# Nanobody substitutions against a DUF2155 protein

The target is a DUF2155 domain-containing protein from Rhodobacterales.

Target sequence: MIKFLSALVLTTVFALPSFAQQKASSGTGAELRVLDKVSGQSSNYDLMSGSSMQLGQLTISLRSCRFPEGAPANDAFAYIDVTETQTAQPIFGGWMIASSPALNAMEHSRYDVWVLRCKTS

Starting nanobody, with both chains numbered sequentially: EVQLVESGGGVVQPGRSLRLSCAASGFYFEIFTASWVRQAPGKGLEWIGDISFDGITNYNPSLKSLVTISRDDSTNTLYLQMNSLRAEDTAIYYCAKGIASKYGGFDLWGKGTLVTVSS

Modelled complex:
Amino acid sequence: MIKFLSALVLTTVFALPSFAQQKASSGTGAELRVLDKVSGQSSNYDLMSGSSMQLGQLTISLRSCRFPEGAPANDAFAYIDVTETQTAQPIFGGWMIASSPALNAMEHSRYDVWVLRCKTS
Amino acid sequence: EVQLVESGGGVVQPGRSLRLSCAASGFYFEIFTASWVRQAPGKGLEWIGDISFDGITNYNPSLKSLVTISRDDSTNTLYLQMNSLRAEDTAIYYCAKGIASKYGGFDLWGKGTLVTVSS
Repeated sequence: MIKFLSALVLTTVFALPSFAQQKASSGTGAELRVLDKVSGQSSNYDLMSGSSMQLGQLTISLRSCRFPEGAPANDAFAYIDVTETQTAQPIFGGWMIASSPALNAMEHSRYDVWVLRCKTS
Repeated sequence: EVQLVESGGGVVQPGRSLRLSCAASGFYFEIFTASWVRQAPGKGLEWIGDISFDGITNYNPSLKSLVTISRDDSTNTLYLQMNSLRAEDTAIYYCAKGIASKYGGFDLWGKGTLVTVSS
């Protein structure tokens, strides 16, 4: 009887649920890819956090790039604002997701823009 | 697993305040707009408000003076502070995660927490 009660202790489940919280870290910038749908040309651009670049009549600004803590190659989240340069008319504002580039994609007749990865140095 | 879980509901007396929480798991909450929606018994859904990823809040004009939405991205948590509660605030309160579309609804929805305002 005593041995049977002691044997049941071996059934302790060790598969604690993973914690719900996902953690991210900030990079120093982002690598962006641009497709010019008119020319068919694809180009990569490095953009530091807090910086902007010109793309035709558009201004692309990177506020920050966040990535999975300890695993910068696994994904990237780039906070991007895109405006028409001359009018400052907003075209896009939000997080682009490297692993899911169709989510939160910029809608534009000429350019597709997406994040490839965060810069970490 | 990807989910939203509301908590903090219960029975509360009229005139009191209540703070609801919504815990996000399985995704990077900080990059999405998050919203509160409620459904009173026998009624349709009523949007309370949202908070964008940059901290900007929008509220249902009829509720604006009574509610405050906040978020803590370090803990992946959305909050709803409700003040001066009335019997008509009795409802199931849901949190929801927006999609990227400007016209889309919510692509993830909590199970809700019941708030009953009763003396």

All structures and binding outcomes here are computed predictions, not laboratory measurements.

## Round 1: Y28P/E30S

How should Y28P/E30S rank against the parent sequence, meaning the best design so far, here the starting nanobody? It ranks lower in predicted binding.

In the parent's CDR1 loop, Y28 rests against target Q22, K23, A24, P68 and F77, while binder E30 forms a salt bridge with target R66. Proline removes the aromatic ring and serine the negative charge. Either loss could matter, but the variant cannot be placed reliably on the target.

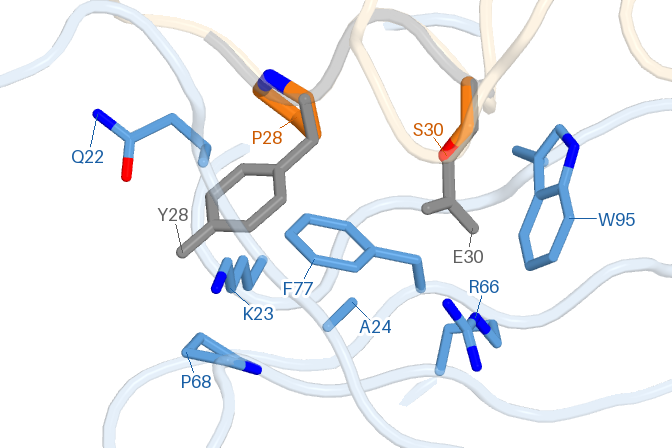
Y28P/E30S overlaid on the parent's pose, with old side chains gray, new ones orange, and target residues, including R66, P68 and F77, blue. Each close-up shows one of several predicted models, with close polar atoms joined by dashes; some don't hold up in repeat predictions, and the text doesn't count them.

## Round 2: F53R

Does F53R bind at least as well as the parent sequence? No, it is predicted to fall short.

Binder F53, in CDR2, lies against target Y79, G94 and W95. The arginine's position is uncertain, but a flexible, charged side chain plausibly suits this aromatic patch less well than a flat ring.

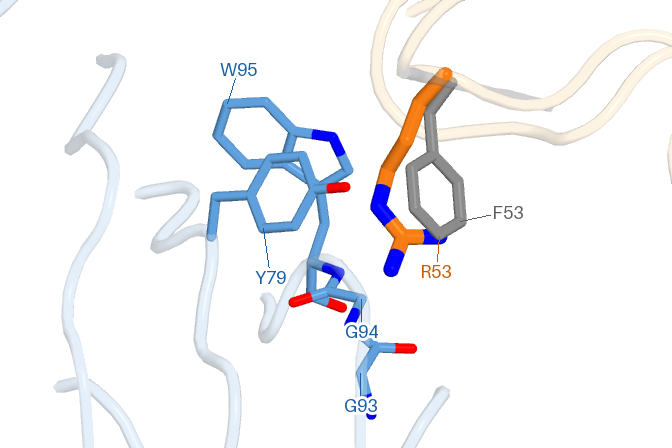
F53R overlaid on the parent's pose, near target Y79, G94 and W95.

## Round 3: Y28I/K102Y

Does Y28I/K102Y bind more or less avidly than the parent sequence? Less avidly, according to the prediction.

Isoleucine replaces the broad Y28 ring that meets target P68 and F77. Binder K102, in CDR3, has no consistent partner in the parent. With two substitutions and no dependable pose, this round cannot divide the blame.

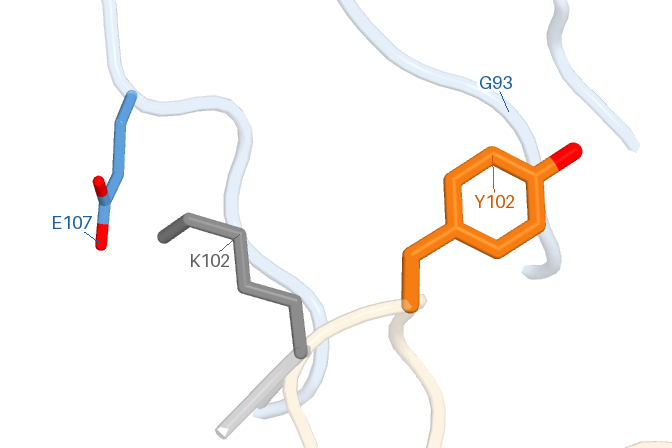
K102Y overlaid on the parent's pose, with target G93 and E107.

## Round 4: Y28I

What happens to binding with Y28I alone? Predicted binding decreases.

This substitution is therefore costly even without K102Y. Its contacts are unresolved, but the shorter, branched isoleucine probably cannot cover the surface that tyrosine spans, from target Q22 to F77. Hydrophobicity alone seems insufficient.

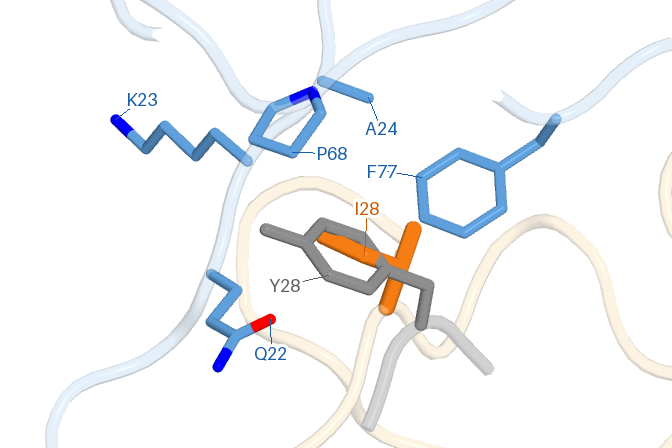
Y28I with target Q22, K23, A24, P68 and F77.

## Round 5: F27S/K102R

Where does F27S/K102R rank against the parent sequence? Its computed binding is weaker.

Binder F27, in CDR1, only grazes target Q22, and arginine preserves the charge of binder K102, which has no stable contact. The variant has no trustworthy pose, and the parent's contacts do not explain the decline.

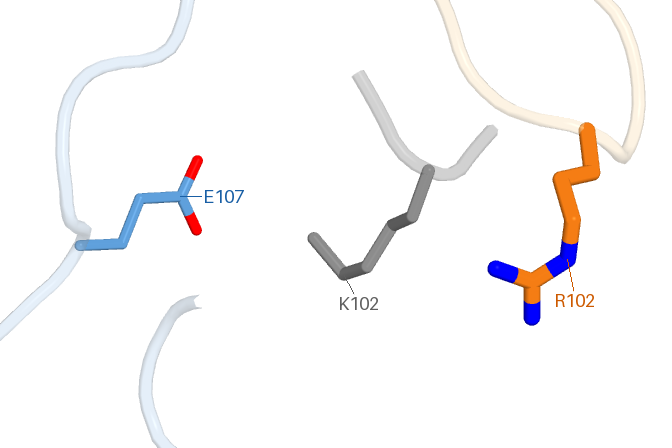
K102R overlaid on the parent's pose, with target E107.

## Round 6: F27L/D54W

Does F27L/D54W clear the bar set by the parent sequence? No, its modelled binding falls short.

Binder D54, in CDR2, sits against target Y79 and hydrogen-bonds to it. Tryptophan replaces that small carboxylate with a bulky ring, which may sacrifice the bond or crowd the site. The new arrangement is uncertain, however, and F27L could contribute.

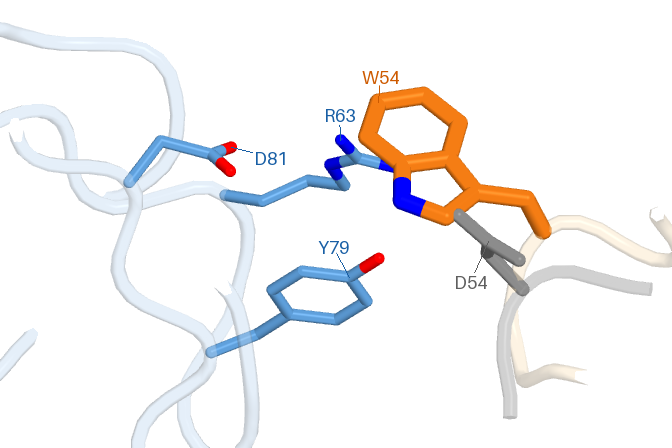
D54W overlaid on the parent's pose, near target R63, Y79 and D81.

## Round 7: F53H

Does F53H bind more or less avidly than the parent sequence? About equally avidly in the prediction, so the parent sequence stays.

Histidine, unlike arginine, keeps an aromatic ring that might stand in for phenylalanine against target Y79, G94 and W95. This is only an inference, since the variant's pose is unreliable.

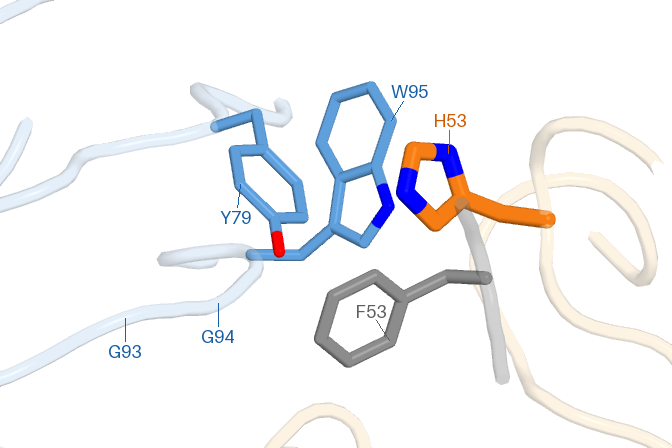
F53H with target Y79, G93, G94 and W95.

## Round 8: G26N/F53L

Suppose we introduce G26N/F53L: what happens to binding? It is predicted to decrease.

Leucine keeps binder position 53 hydrophobic but offers no flat face to target Y79 and W95. Binder G26, in CDR1, brushes target A20 and Q22, and asparagine may restrict its backbone. The model settles on no clear pose, leaving both explanations open.

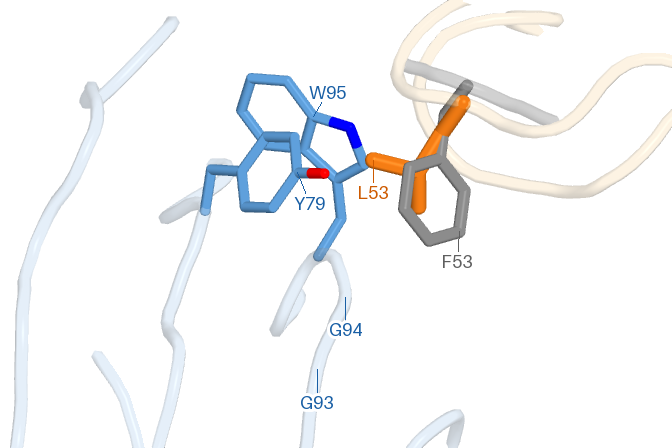
F53L overlaid on the parent's pose, near target Y79, G94 and W95.

## Round 9: I31W

How should I31W rank against the parent sequence? Below it in expected binding.

Binder I31, in CDR1, nestles among target F77, W95 and I97. Tryptophan is also hydrophobic but may be too large for this space, although its actual placement is unresolved.

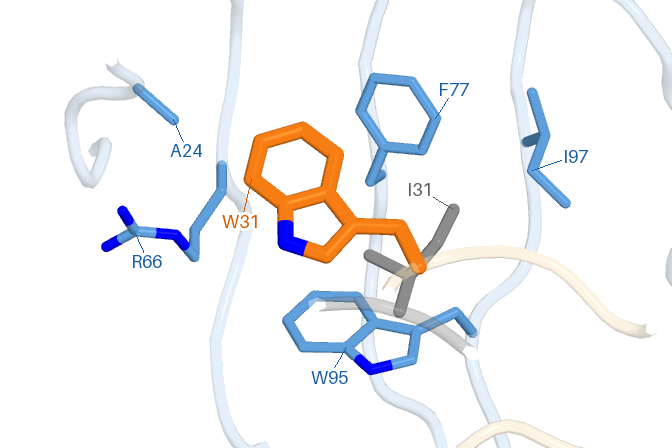
I31W with target F77, W95 and I97.

## Round 10: G26Q/F53M

Is G26Q/F53M at least as good a binder as the parent sequence? No, it is predicted to be weaker.

This pair again removes both the binder's glycine near target Q22 and its ring against target Y79 and W95. Flexible methionine may fit that patch less snugly, but the variant's contacts are uncertain and neither substitution is isolated.

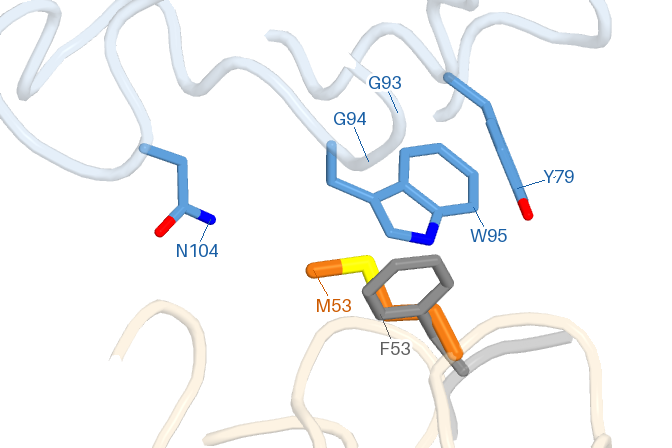
F53M overlaid on the parent's pose, near target Y79, W95 and N104.

## Round 11: Y28A

Does Y28A bind more or less avidly than the parent sequence? Less avidly, the model predicts.

Alanine leaves only a methyl group where tyrosine lies across target Q22, K23, A24, P68 and F77. No reliable pose emerges, but together with Y28I, the result suggests that the large ring matters.

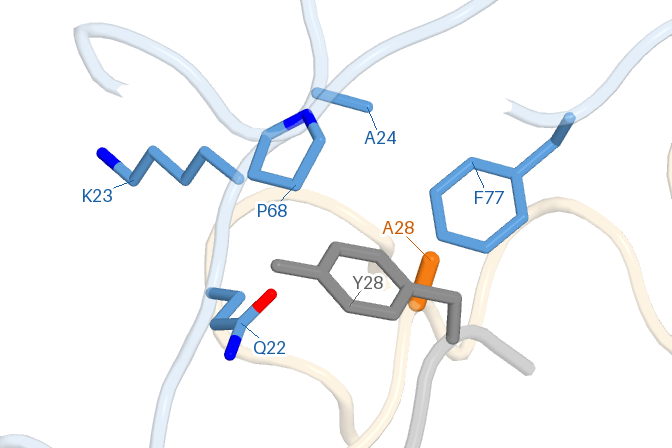
Y28A with target Q22, K23, A24, P68 and F77.

## Round 12: G26H

What does introducing G26H do to binding? Computed binding decreases.

The glycine's faint contact with target A20 and Q22 does not explain this, and the histidine cannot be placed with confidence. CDR1 may need glycine's small size or backbone freedom, which would also fit the pairs containing G26N and G26Q.

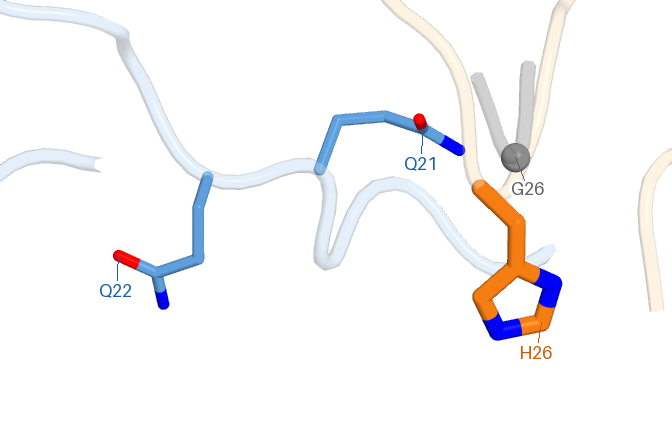
G26H with target Q21 and Q22.

## Round 13: F32N/F53M

Where does F32N/F53M stand against the parent sequence? Below it in predicted binding.

Methionine again replaces the ring facing target Y79 and W95. Binder F32 makes no lasting target contact, though it might support CDR1 from within. The pose is uncertain, and although both pairs containing F53M fare worse, its own effect remains unknown.

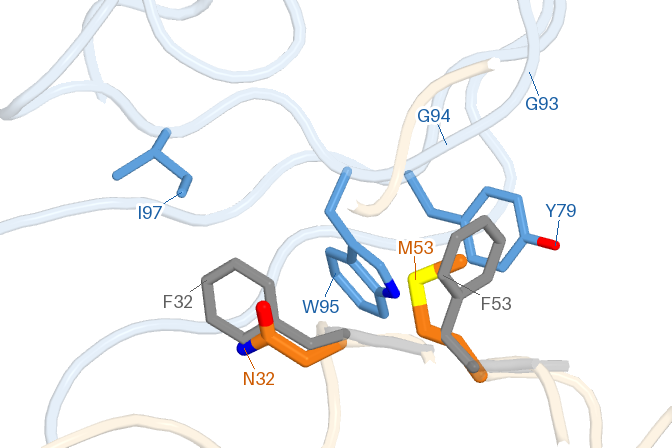
F32N/F53M overlaid on the parent's pose, near target Y79, W95 and I97.

## Round 14: I99G/A100T

Does I99G/A100T clear the bar set by the parent sequence? Yes, it is predicted to surpass it by far, and it becomes the parent sequence.

Before the change, CDR3 residue I99 only skims target N104, and binder A100 makes a backbone hydrogen bond to that same residue. T100 keeps this bond, presses against target W95, I97 and N104, and adds a backbone-to-backbone hydrogen bond with W95, which lies in a strand. Binder G99 has no consistent contact, but may let the loop settle closer. The credit belongs to the pair.

Elsewhere, binder E30 now touches target A24, and binder F53 reaches target R63. Binder I31 gains a backbone hydrogen bond to target W95 while losing contact with I97, and binder D54 loses its hydrogen bond to target Y79.

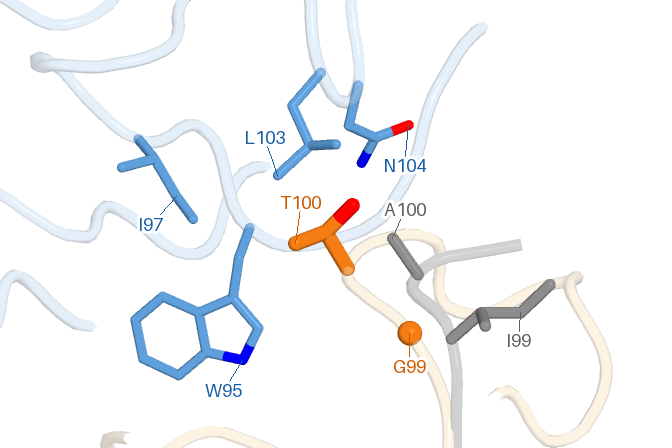
I99G/A100T, with the old binder overlaid on the new pose, near target W95, I97, L103 and N104.

## Round 15: Y28H/I31F

Does Y28H/I31F bind more or less avidly than the new parent sequence? Far less avidly, by prediction, so neither substitution is kept.

Histidine offers a smaller, more polar ring to the target surface around P68 and F77. Phenylalanine adds bulk where binder I31 meets target F77 and W95, possibly disturbing the backbone hydrogen bond. Both ideas fit earlier rounds, but there is no dependable pose and the effects cannot be separated.

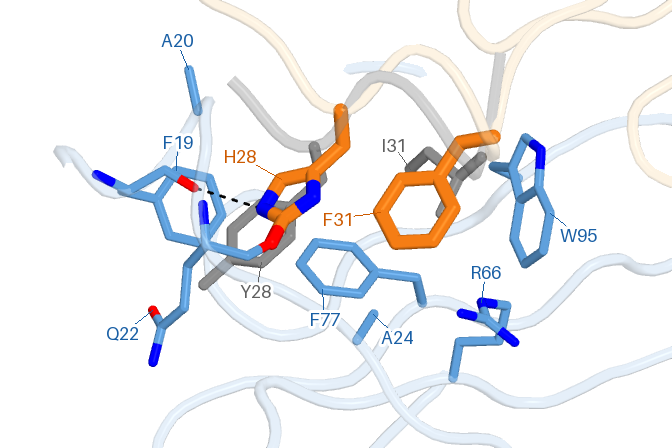
Y28H/I31F with target Q22, A24, F77 and W95.

## Round 16: T100L

What happens to binding if we introduce T100L? Predicted binding increases, and the substitution is kept.

In CDR3, L100 retains threonine's backbone pairing with target W95 and its contacts with target W95, I97 and N104. It gives up the hydrogen bond to N104 but reaches target L103, while binder E30 gains a hydrogen bond to the backbone of target A24. The longer, nonpolar side chain probably fills this largely hydrophobic patch better.

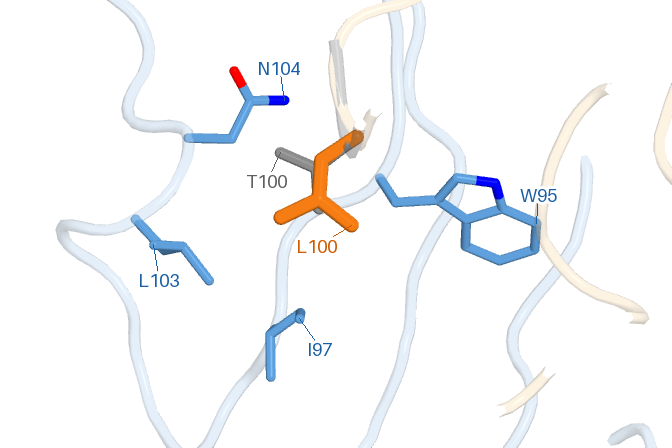
T100L with target W95, I97, L103 and N104.

## What this target wants from a binder

The best design overall carries I99G/A100L relative to the start: EVQLVESGGGVVQPGRSLRLSCAASGFYFEIFTASWVRQAPGKGLEWIGDISFDGITNYNPSLKSLVTISRDDSTNTLYLQMNSLRAEDTAIYYCAKGGLSKYGGFDLWGKGTLVTVSS

Its predicted binding is far better than the start's, and its interface is modelled with moderate confidence.

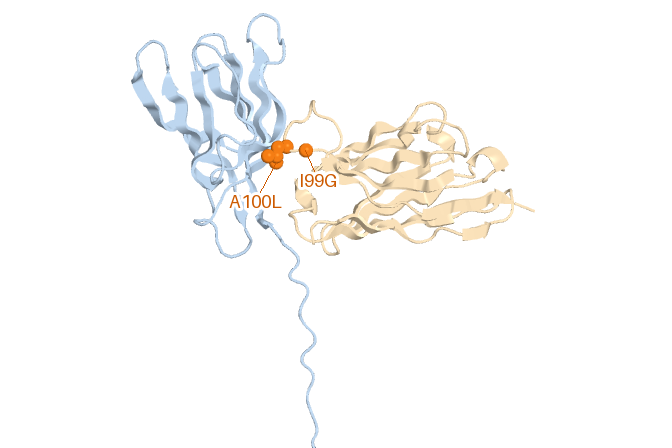
The final complex, with the target pale blue, the binder pale orange and the I99G/A100L substitutions as orange spheres.

The predictions favor a CDR3 that pairs its backbone with the target strand holding G93 and W95. Leucine at binder position 100, alongside G99, covers target W95, I97, L103 and N104. In the final model, binder K102 also bonds backbone to backbone with target G93, touches Y79 and forms a salt bridge with D81.

In CDR1, they favor tyrosine at 28 against target Q22, K23, A24 and F77, and a medium-sized hydrophobic residue at 31 against target W95. Acidic binder E30 complements target R66, though it is never changed alone. In CDR2, they favor an aromatic ring at 53: phenylalanine meets target R63, S64, Y79 and W95, and histidine does about as well in the starting design. The final model also shows a salt bridge from binder D54 to target R63 and a hydrogen bond from framework N76 to target Q21, neither tested separately.

The predictions argue against shrinking binder Y28, enlarging I31, placing arginine at 53 or replacing G26 with a bulky residue.